# Fitting a minibinder to a bacterial four-helix bundle

The target, a bacterial four-helix bundle protein, poses a mixed chemical problem. At the binding site, a loop runs into a helix bearing histidine, arginine and glutamine, next to a patch of small and branched hydrophobic side chains. A binder has to cover the greasy surface while compensating polar groups for the water they lose.

Target sequence: MNDPIFDHDRLDVYRLSIEYVSAAFEISKTLSGLHRHARDQWLRAAQSIPLNIAEGNGKRSVKDRARFFDIARGSAFECAAIQDVLVVSGGLDIETSRDMKLKLK

Starting minibinder, 92 residues: SPNEVEIDEDKGTLTAIVNGLKVRFKYEDGKFYYFDPETGEWVEVDDEEDIDDDMPLGPNGLFILEFFVLLWRDPEKRKKFIELVKNWVKSQ

In silico complex, binder last:
């Protein structure tokens, strides 16, 4: 680890974000045709979460760190919104959506 | 320019600006349309086929159109669509 202030809580948040991406990818394999663009937007937003967490963890400035963590939080809100639309349209089971939203906390 | 979405449920129209790209959709006489700014014409969407990548809508516009087509005909799902798309645009 090259960042000496990288702590357990930051590692757990990063691990959860990676688990979220993995889950989104697996579910996306069942999204076809009429949900293709939702799938693409979902995967883009999901991947943004761990990338911005990692970017923030690499910053020395508290202000710079907060900015990237805010971007990651915004991406998590976007993922939750996309999941809600997928549930309403029949593309995602509501129980699966609830389990995935717990990872975004 | 700021992100925004304007929906007129009675007219069946949706206008959105997301990250600088404006899209306009309508549902009229049982059919869905997008507005092509290059031609100035409303273009009918085949809602029985996948939404085509080459429409001049960008990824955000294609996403919105996809759910507009899926949800608008059912009044209960339409109300949820209106709420959810506003939340999604706000998250951008």
């Amino acid at each position: 680890m090259n960042d000496p202030i990288f702590d357990h809580d930051r590692l757990d948040v990063y691990r959860l974000s990676i688990e979220y991406v993995s889950a989104a990818f697996e579910i996306s394999k069942t999204l076809s045709g009429l949900h293709r663009h939702a799938r693409d937007q979902w995967l883009r937003a999901a991947q943004s979460i761990p990338l911005n967490i990692a970017e923030g963890n690499g910053k020395r400035s508290v202000k710079d760190r907060a900015r990237f963590f805010d971007i990651a939080r915004g991406s998590a809100f976007e993922c939750a919104a996309i999941q809600d639309v997928l549930v309403v349209s029949g593309g995602l089971d509501i129980e699966t959506s609830r389990d995935m939203k717990l990872k975004l906390k | 320019s700021p992100n925004e979405v304007e929906i007129d449920e009675d007219k069946g129209t949706l206008t959105a600006i997301v990250n600088g790209l404006k899209v306009r959709f309508k549902y009229e006489d049982g059919k869905f349309y997008y507005f092509d700014p290059e031609t100035g014409e409303w273009v009918e969407v085949d809602d029985e086929e996948d939404i085509d990548d080459d429409m001049p809508l960008g990824p955000n516009g294609l996403f919105i159109l996809e759910f507009f087509v899926l949800l608008w005909r059912d009044p209960e799902k339409r109300k949820k669509f209106i709420e959810l798309v506003k939340n999604w645009v706000k998250s951008q």

All structures and effects on binding described here were computed, not measured. Each trial made substitutions in the reference, meaning the best design so far, and was compared with it. Substitutions were always in the binder.

## Trial 1: D53->S

D53, in a binder loop, formed a salt bridge with target R36. With D53->S, the design ranked about the same, and the reference stayed. Serine hydrogen-bonded to the same arginine, which may have made up for the lost charge pair.

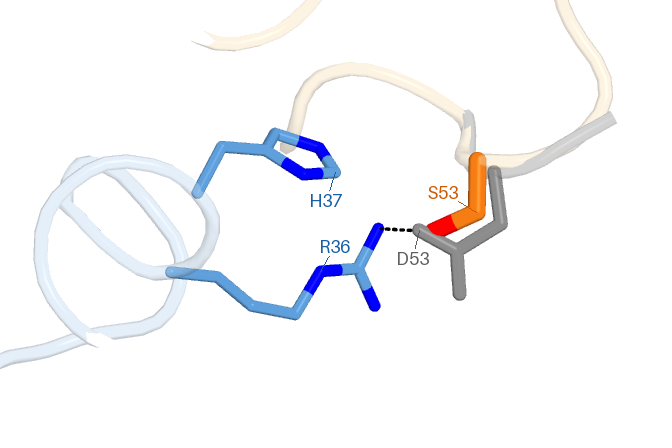
D53->S beside target R36 and H37, with the old side chain in gray, the new one in orange and target residues in blue. These views use one predicted model apiece and draw its polar contacts as dashes; the text goes by what most predictions agree on, which may be fewer bonds.

## Trial 2: F63->S and E66->K

Both substitutions fell in the binder's first helix. F63 lay against target A38, Q41 and I82, while E66 touched target L34, H35 and H37 and hydrogen-bonded to the backbone of R36, H37 and A38. The variant ranked far lower and could not be placed reliably on the target. Losing the ring, reversing the charge, or both could have been responsible.

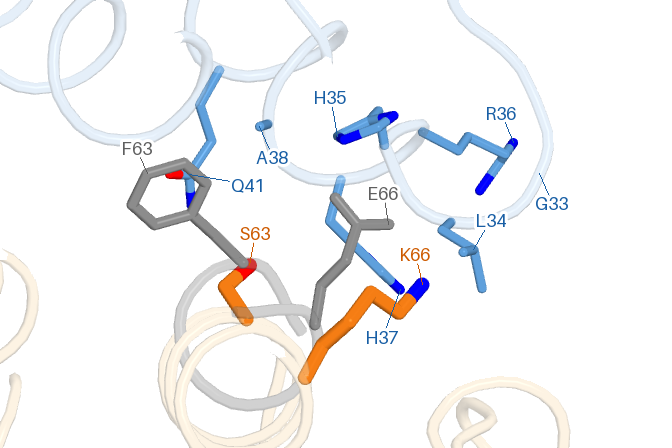
F63->S and E66->K with target G33 through A38 and Q41.

## Trial 3: E66->L

E66->L changed only the glutamate that held the target backbone, giving it a hydrophobic replacement. The modelled interaction became much weaker, with no dependable binding geometry. Target R36, H37 and A38 begin a helix, where backbone NH groups typically lack partners. A carboxylate can cap them, and leucine's inability to do so is a likely explanation.

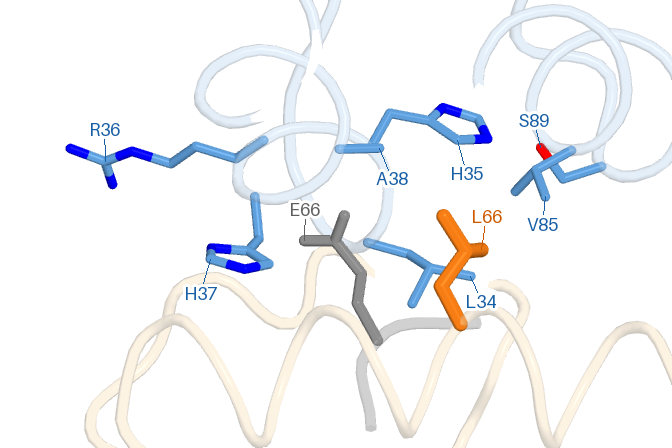
E66->L with target L34 through A38, V85 and S89.

## Trial 4: F63->E

F63->E put an acid in place of the ring resting on target A38, Q41 and I82. This design underperformed in silico. Its position on the target was uncertain, but a charge would probably be costly to bury against alanine and isoleucine.

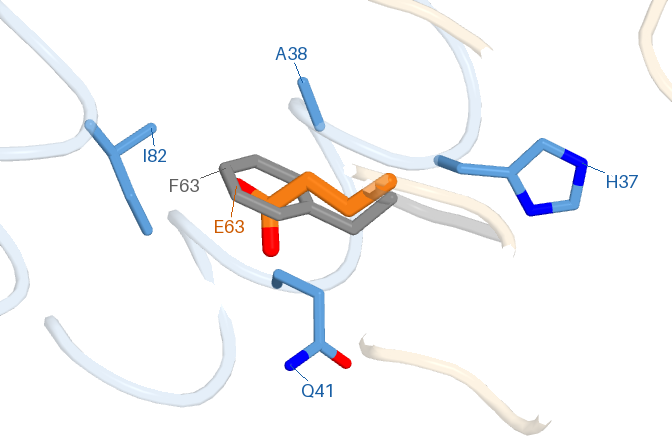
F63->E with target H37, A38, Q41 and I82.

## Trial 5: D50->K

Binder loop residue D50 sat against target G33, and D50->K reversed its charge. The ranking hardly moved, so aspartate stayed. Lysine also touched G33, suggesting that this contact did not depend on charge.

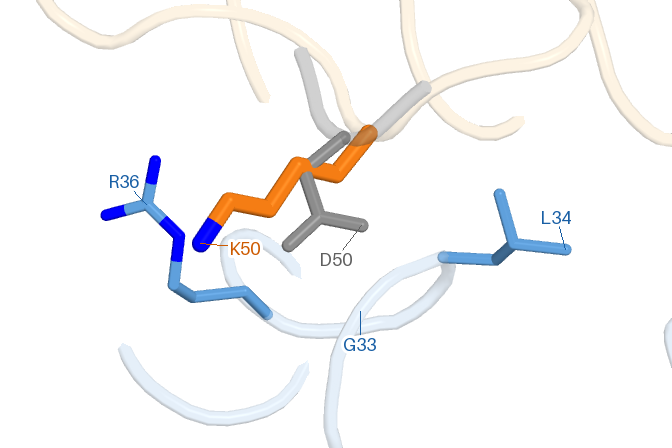
D50->K with target G33, L34 and R36.

## Trial 6: D50->E and W88->Y

D50->E lengthened the acid beside target G33. In the binder's second helix, W88->Y replaced a tryptophan that hydrogen-bonded to target E78 and covered A81 and I82. The pair ranked higher and became the reference.

E50 kept the G33 contact and reached target R36 to form a salt bridge, although binder I51 lost its backbone hydrogen bond to that arginine. Y88 touched target I82 and hydrogen-bonded to Q41, and binder Q92 settled against target E78. Either the longer acid or the tyrosine hydroxyl could explain the gain, since neither was tested alone.

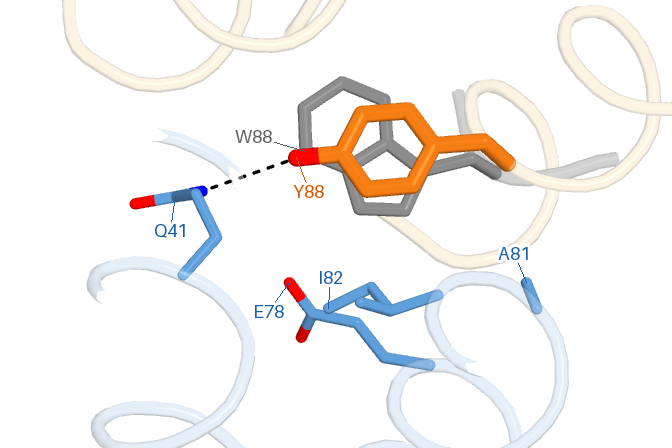
W88->Y with target Q41, E78, A81 and I82.

## Trial 7: E66->D

E66->D kept the charge facing the backbone of target R36, H37 and A38 but shortened the side chain by a methylene. The result was expected to be a much weaker binder, and no convincing bound arrangement emerged. Charge alone appeared insufficient: the carboxylate probably needed glutamate's reach.

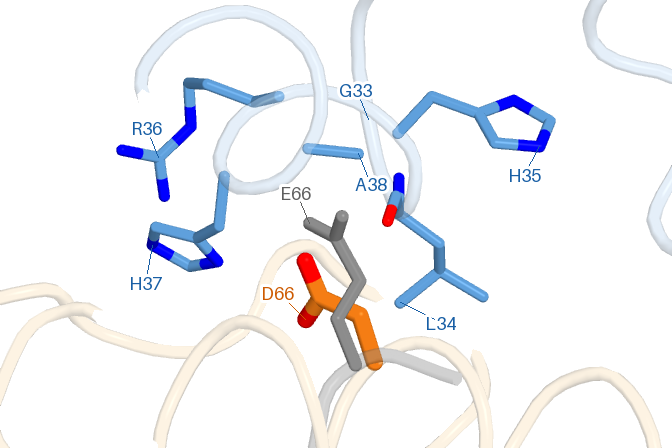
E66->D with target G33 through A38.

## Trial 8: D53->L and F63->L

Leucine replaced both D53, the salt-bridge partner of target R36, and F63, which contacted target A38, Q41 and I82. Together, the substitutions were expected to hurt.

L53 had no lasting contact with the target, whereas L63 kept the ring's partners. Elsewhere, binder Y88 gained a hydrogen bond to target E78 and binder L84 left target V88, among other shifts. The cost may have come from losing the polar link to R36, which serine had preserved, or from the smaller side chain at 63.

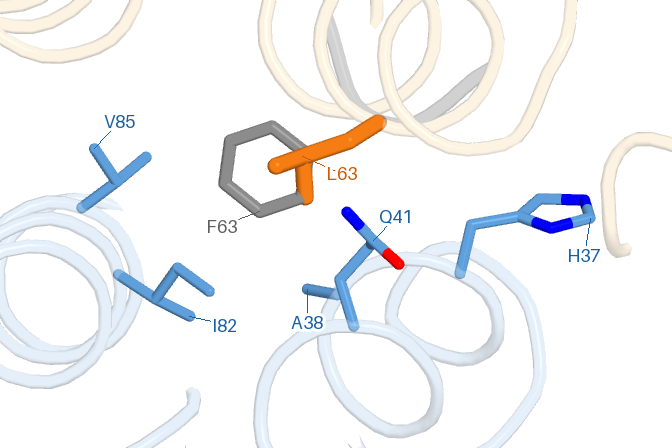
F63->L with target H37, A38, Q41, I82 and V85.

## Trial 9: E66->F

E66->F introduced an aromatic ring where glutamate met target L34, H35 and H37 and bonded to the nearby backbone. It underperformed by a wide margin in silico, yielding no trustworthy model of the complex. Extra bulk apparently could not replace well-placed hydrogen-bond acceptors.

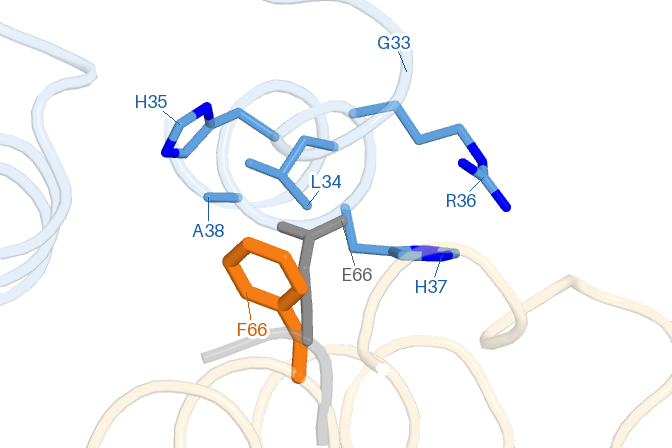
E66->F with target G33 through A38.

## Trial 10: P59->L

In the reference, P59 of the binder's first helix only grazed target Q41 and R44. P59->L ranked lower. Leucine still brushed Q41, so the contacts do not explain the drop. Proline's rigidity may have helped shape this end of the helix.

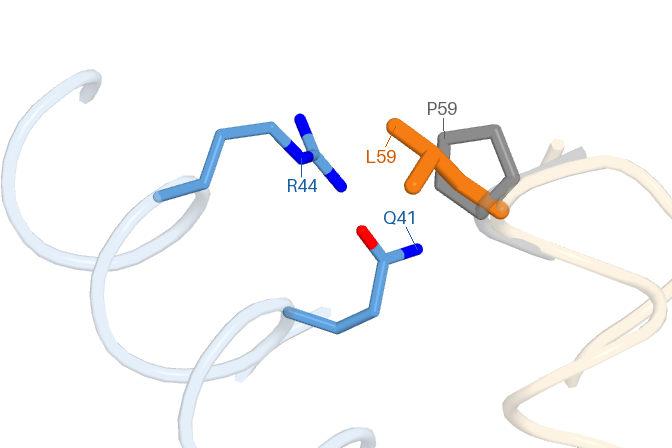
P59->L with target Q41 and R44.

## Trial 11: L71->P

Further along that helix, L71 leaned on target V88 and S89. L71->P weakened the modelled interaction. Proline scarcely reached V88, and although binder F63 and L70 gained contacts, F67 and K77 lost some. Because proline lacks a backbone NH, it probably disturbed the helix as well as removing hydrophobic surface.

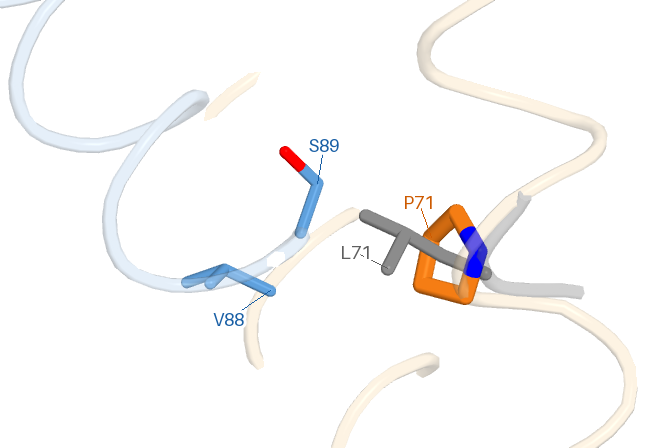
L71->P with target V88 and S89.

## Trial 12: K80->I and Q92->R

K80->I changed a second-helix lysine lying against target V88, and Q92->R changed the terminal glutamine that touched and hydrogen-bonded to target E78. The combination ranked lower than the reference.

I80 still met V88, and R92 formed a salt bridge with E78. However, binder K77 and L84 lost contact with target V88, and binder Y88 with target I82. That lost packing may have outweighed the new charge pair, though neither substitution can be singled out.

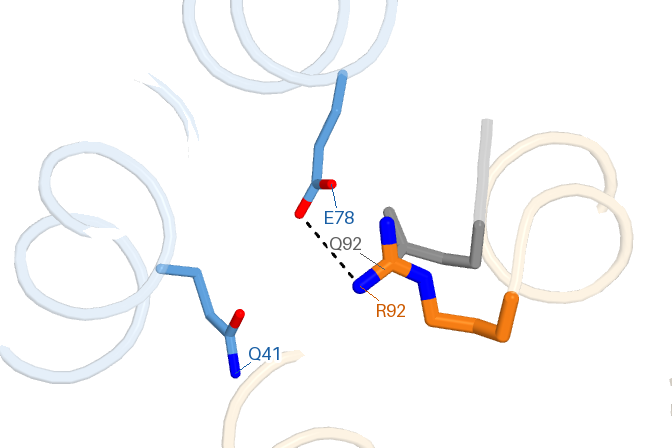
Q92->R with target Q41 and E78.

## Trial 13: L84->F

L84, in the binder's second helix, contacted target D84, V85 and V88. L84->F outperformed the reference in silico and was carried forward.

The ring lay over target A81, I82 and V85. Binder L70 gained contact with target S89, while binder Y88 lost its packing against target I82, and binder S91 and Q92 lost theirs against target E78. Phenylalanine's broad face plausibly covered the hydrophobic patch better, including the part once occupied by binder W88.

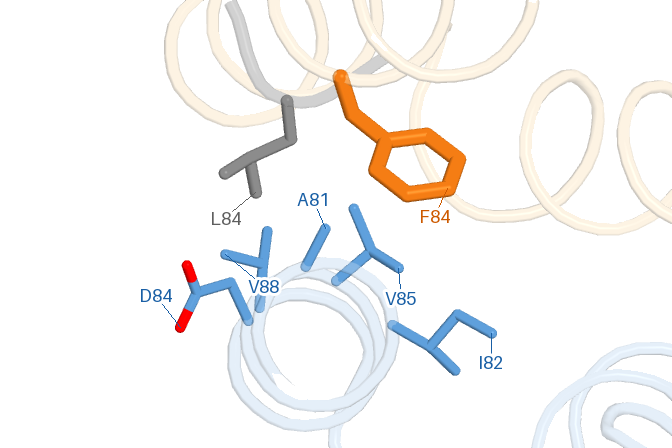
L84->F with target A81, I82, D84, V85 and V88.

## Trial 14: I51->T and K77->M

I51->T altered a loop residue that rested on target H37 and shared a backbone hydrogen bond with it. K77->M removed the charge from a second-helix residue touching target V88. This variant was expected to be a far weaker binder, and its placement was too uncertain to read contacts from. The smaller, polar threonine may have unsettled the loop, but an effect of methionine cannot be excluded.

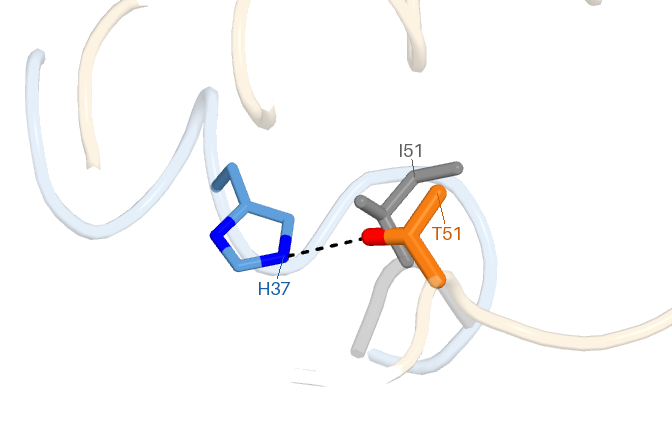
I51->T with target H37.

## Trial 15: F67->L

F67, in the binder's first helix, spanned target A38, V85, L86 and S89. With F67->L, the modelled interaction got stronger, and the variant became the reference.

Leucine touched only V85. Binder F63 gained target H37 and lost I82, binder N60 lost its hydrogen bond to target Q41, and binder Y88 no longer lay against target E78. These contacts do not readily explain the gain. Perhaps leucine fitted with less strain.

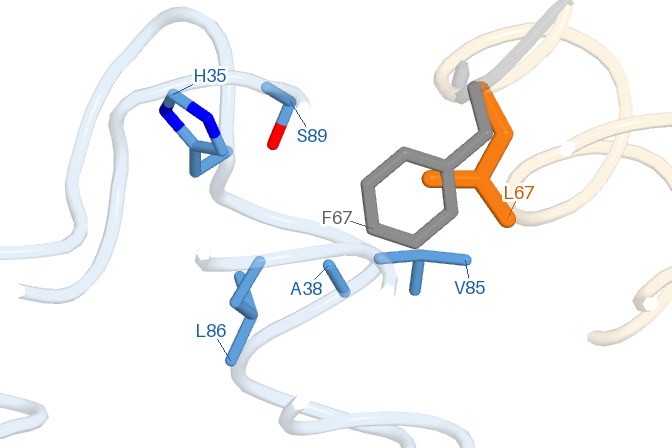
F67->L with target H35, A38, V85, L86 and S89.

## Trial 16: D47->P

Binder loop residue D47 made only glancing contact with target L34. D47->P left the ranking essentially unchanged and was not kept. Proline was similarly peripheral, although binder F63 regained target I82. This position probably contributed little to the interface.

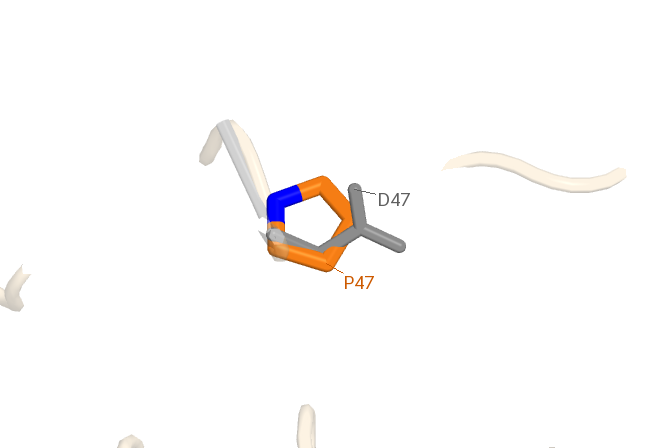
D47->P, with no target residue close enough to be drawn.

## The resulting design

The best design came from trial 15 and combined D50->E, F67->L, L84->F and W88->Y. It ranked far higher than the start, and its interface was predicted with confidence.

Final sequence: SPNEVEIDEDKGTLTAIVNGLKVRFKYEDGKFYYFDPETGEWVEVDDEEEIDDDMPLGPNGLFILELFVLLWRDPEKRKKFIEFVKNYVKSQ

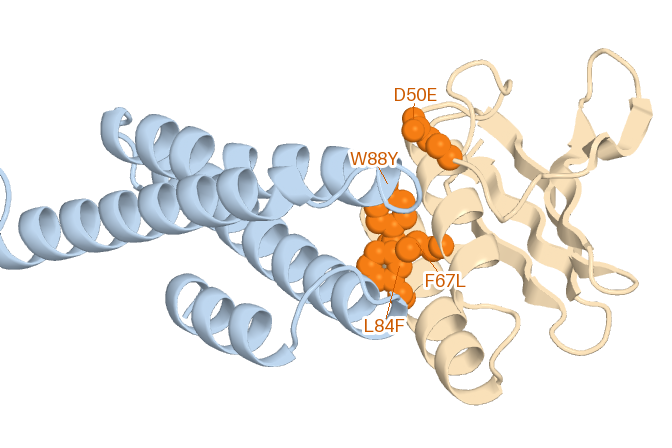
The whole final complex, with the target in pale blue, the binder in pale orange and side chains that differ from the start as orange spheres.

## What this target wants from a binder

Most clearly, the predictions favor glutamate at binder position 66, where it can cap the backbone of target R36, H37 and A38. Nearby, they favor keeping I51 against target H37 and offering target R36 polar partners, such as E50 and D53. The evidence for I51 and E50 comes from paired substitutions, and serine served about as well at 53.

Across the hydrophobic surface, the favored binder has phenylalanine at 63 over target A38, phenylalanine at 84 over target A81, I82 and V85, and leucines at 67 and 71 against target V85 and V88, respectively. Size is best judged locally, since the ring ranked higher at 84 and leucine at 67. At the polar margin, binder Y88 and Q92 supply hydrogen bonds to target Q41 and E78, though neither was tested alone.

The predictions argue against shortening or removing the acid at 66, placing an acid at 63, introducing proline at 71, or trading P59 for leucine. They also caution against judging a design by its contacts alone, because a new salt bridge or a wider footprint did not always mean a higher rank.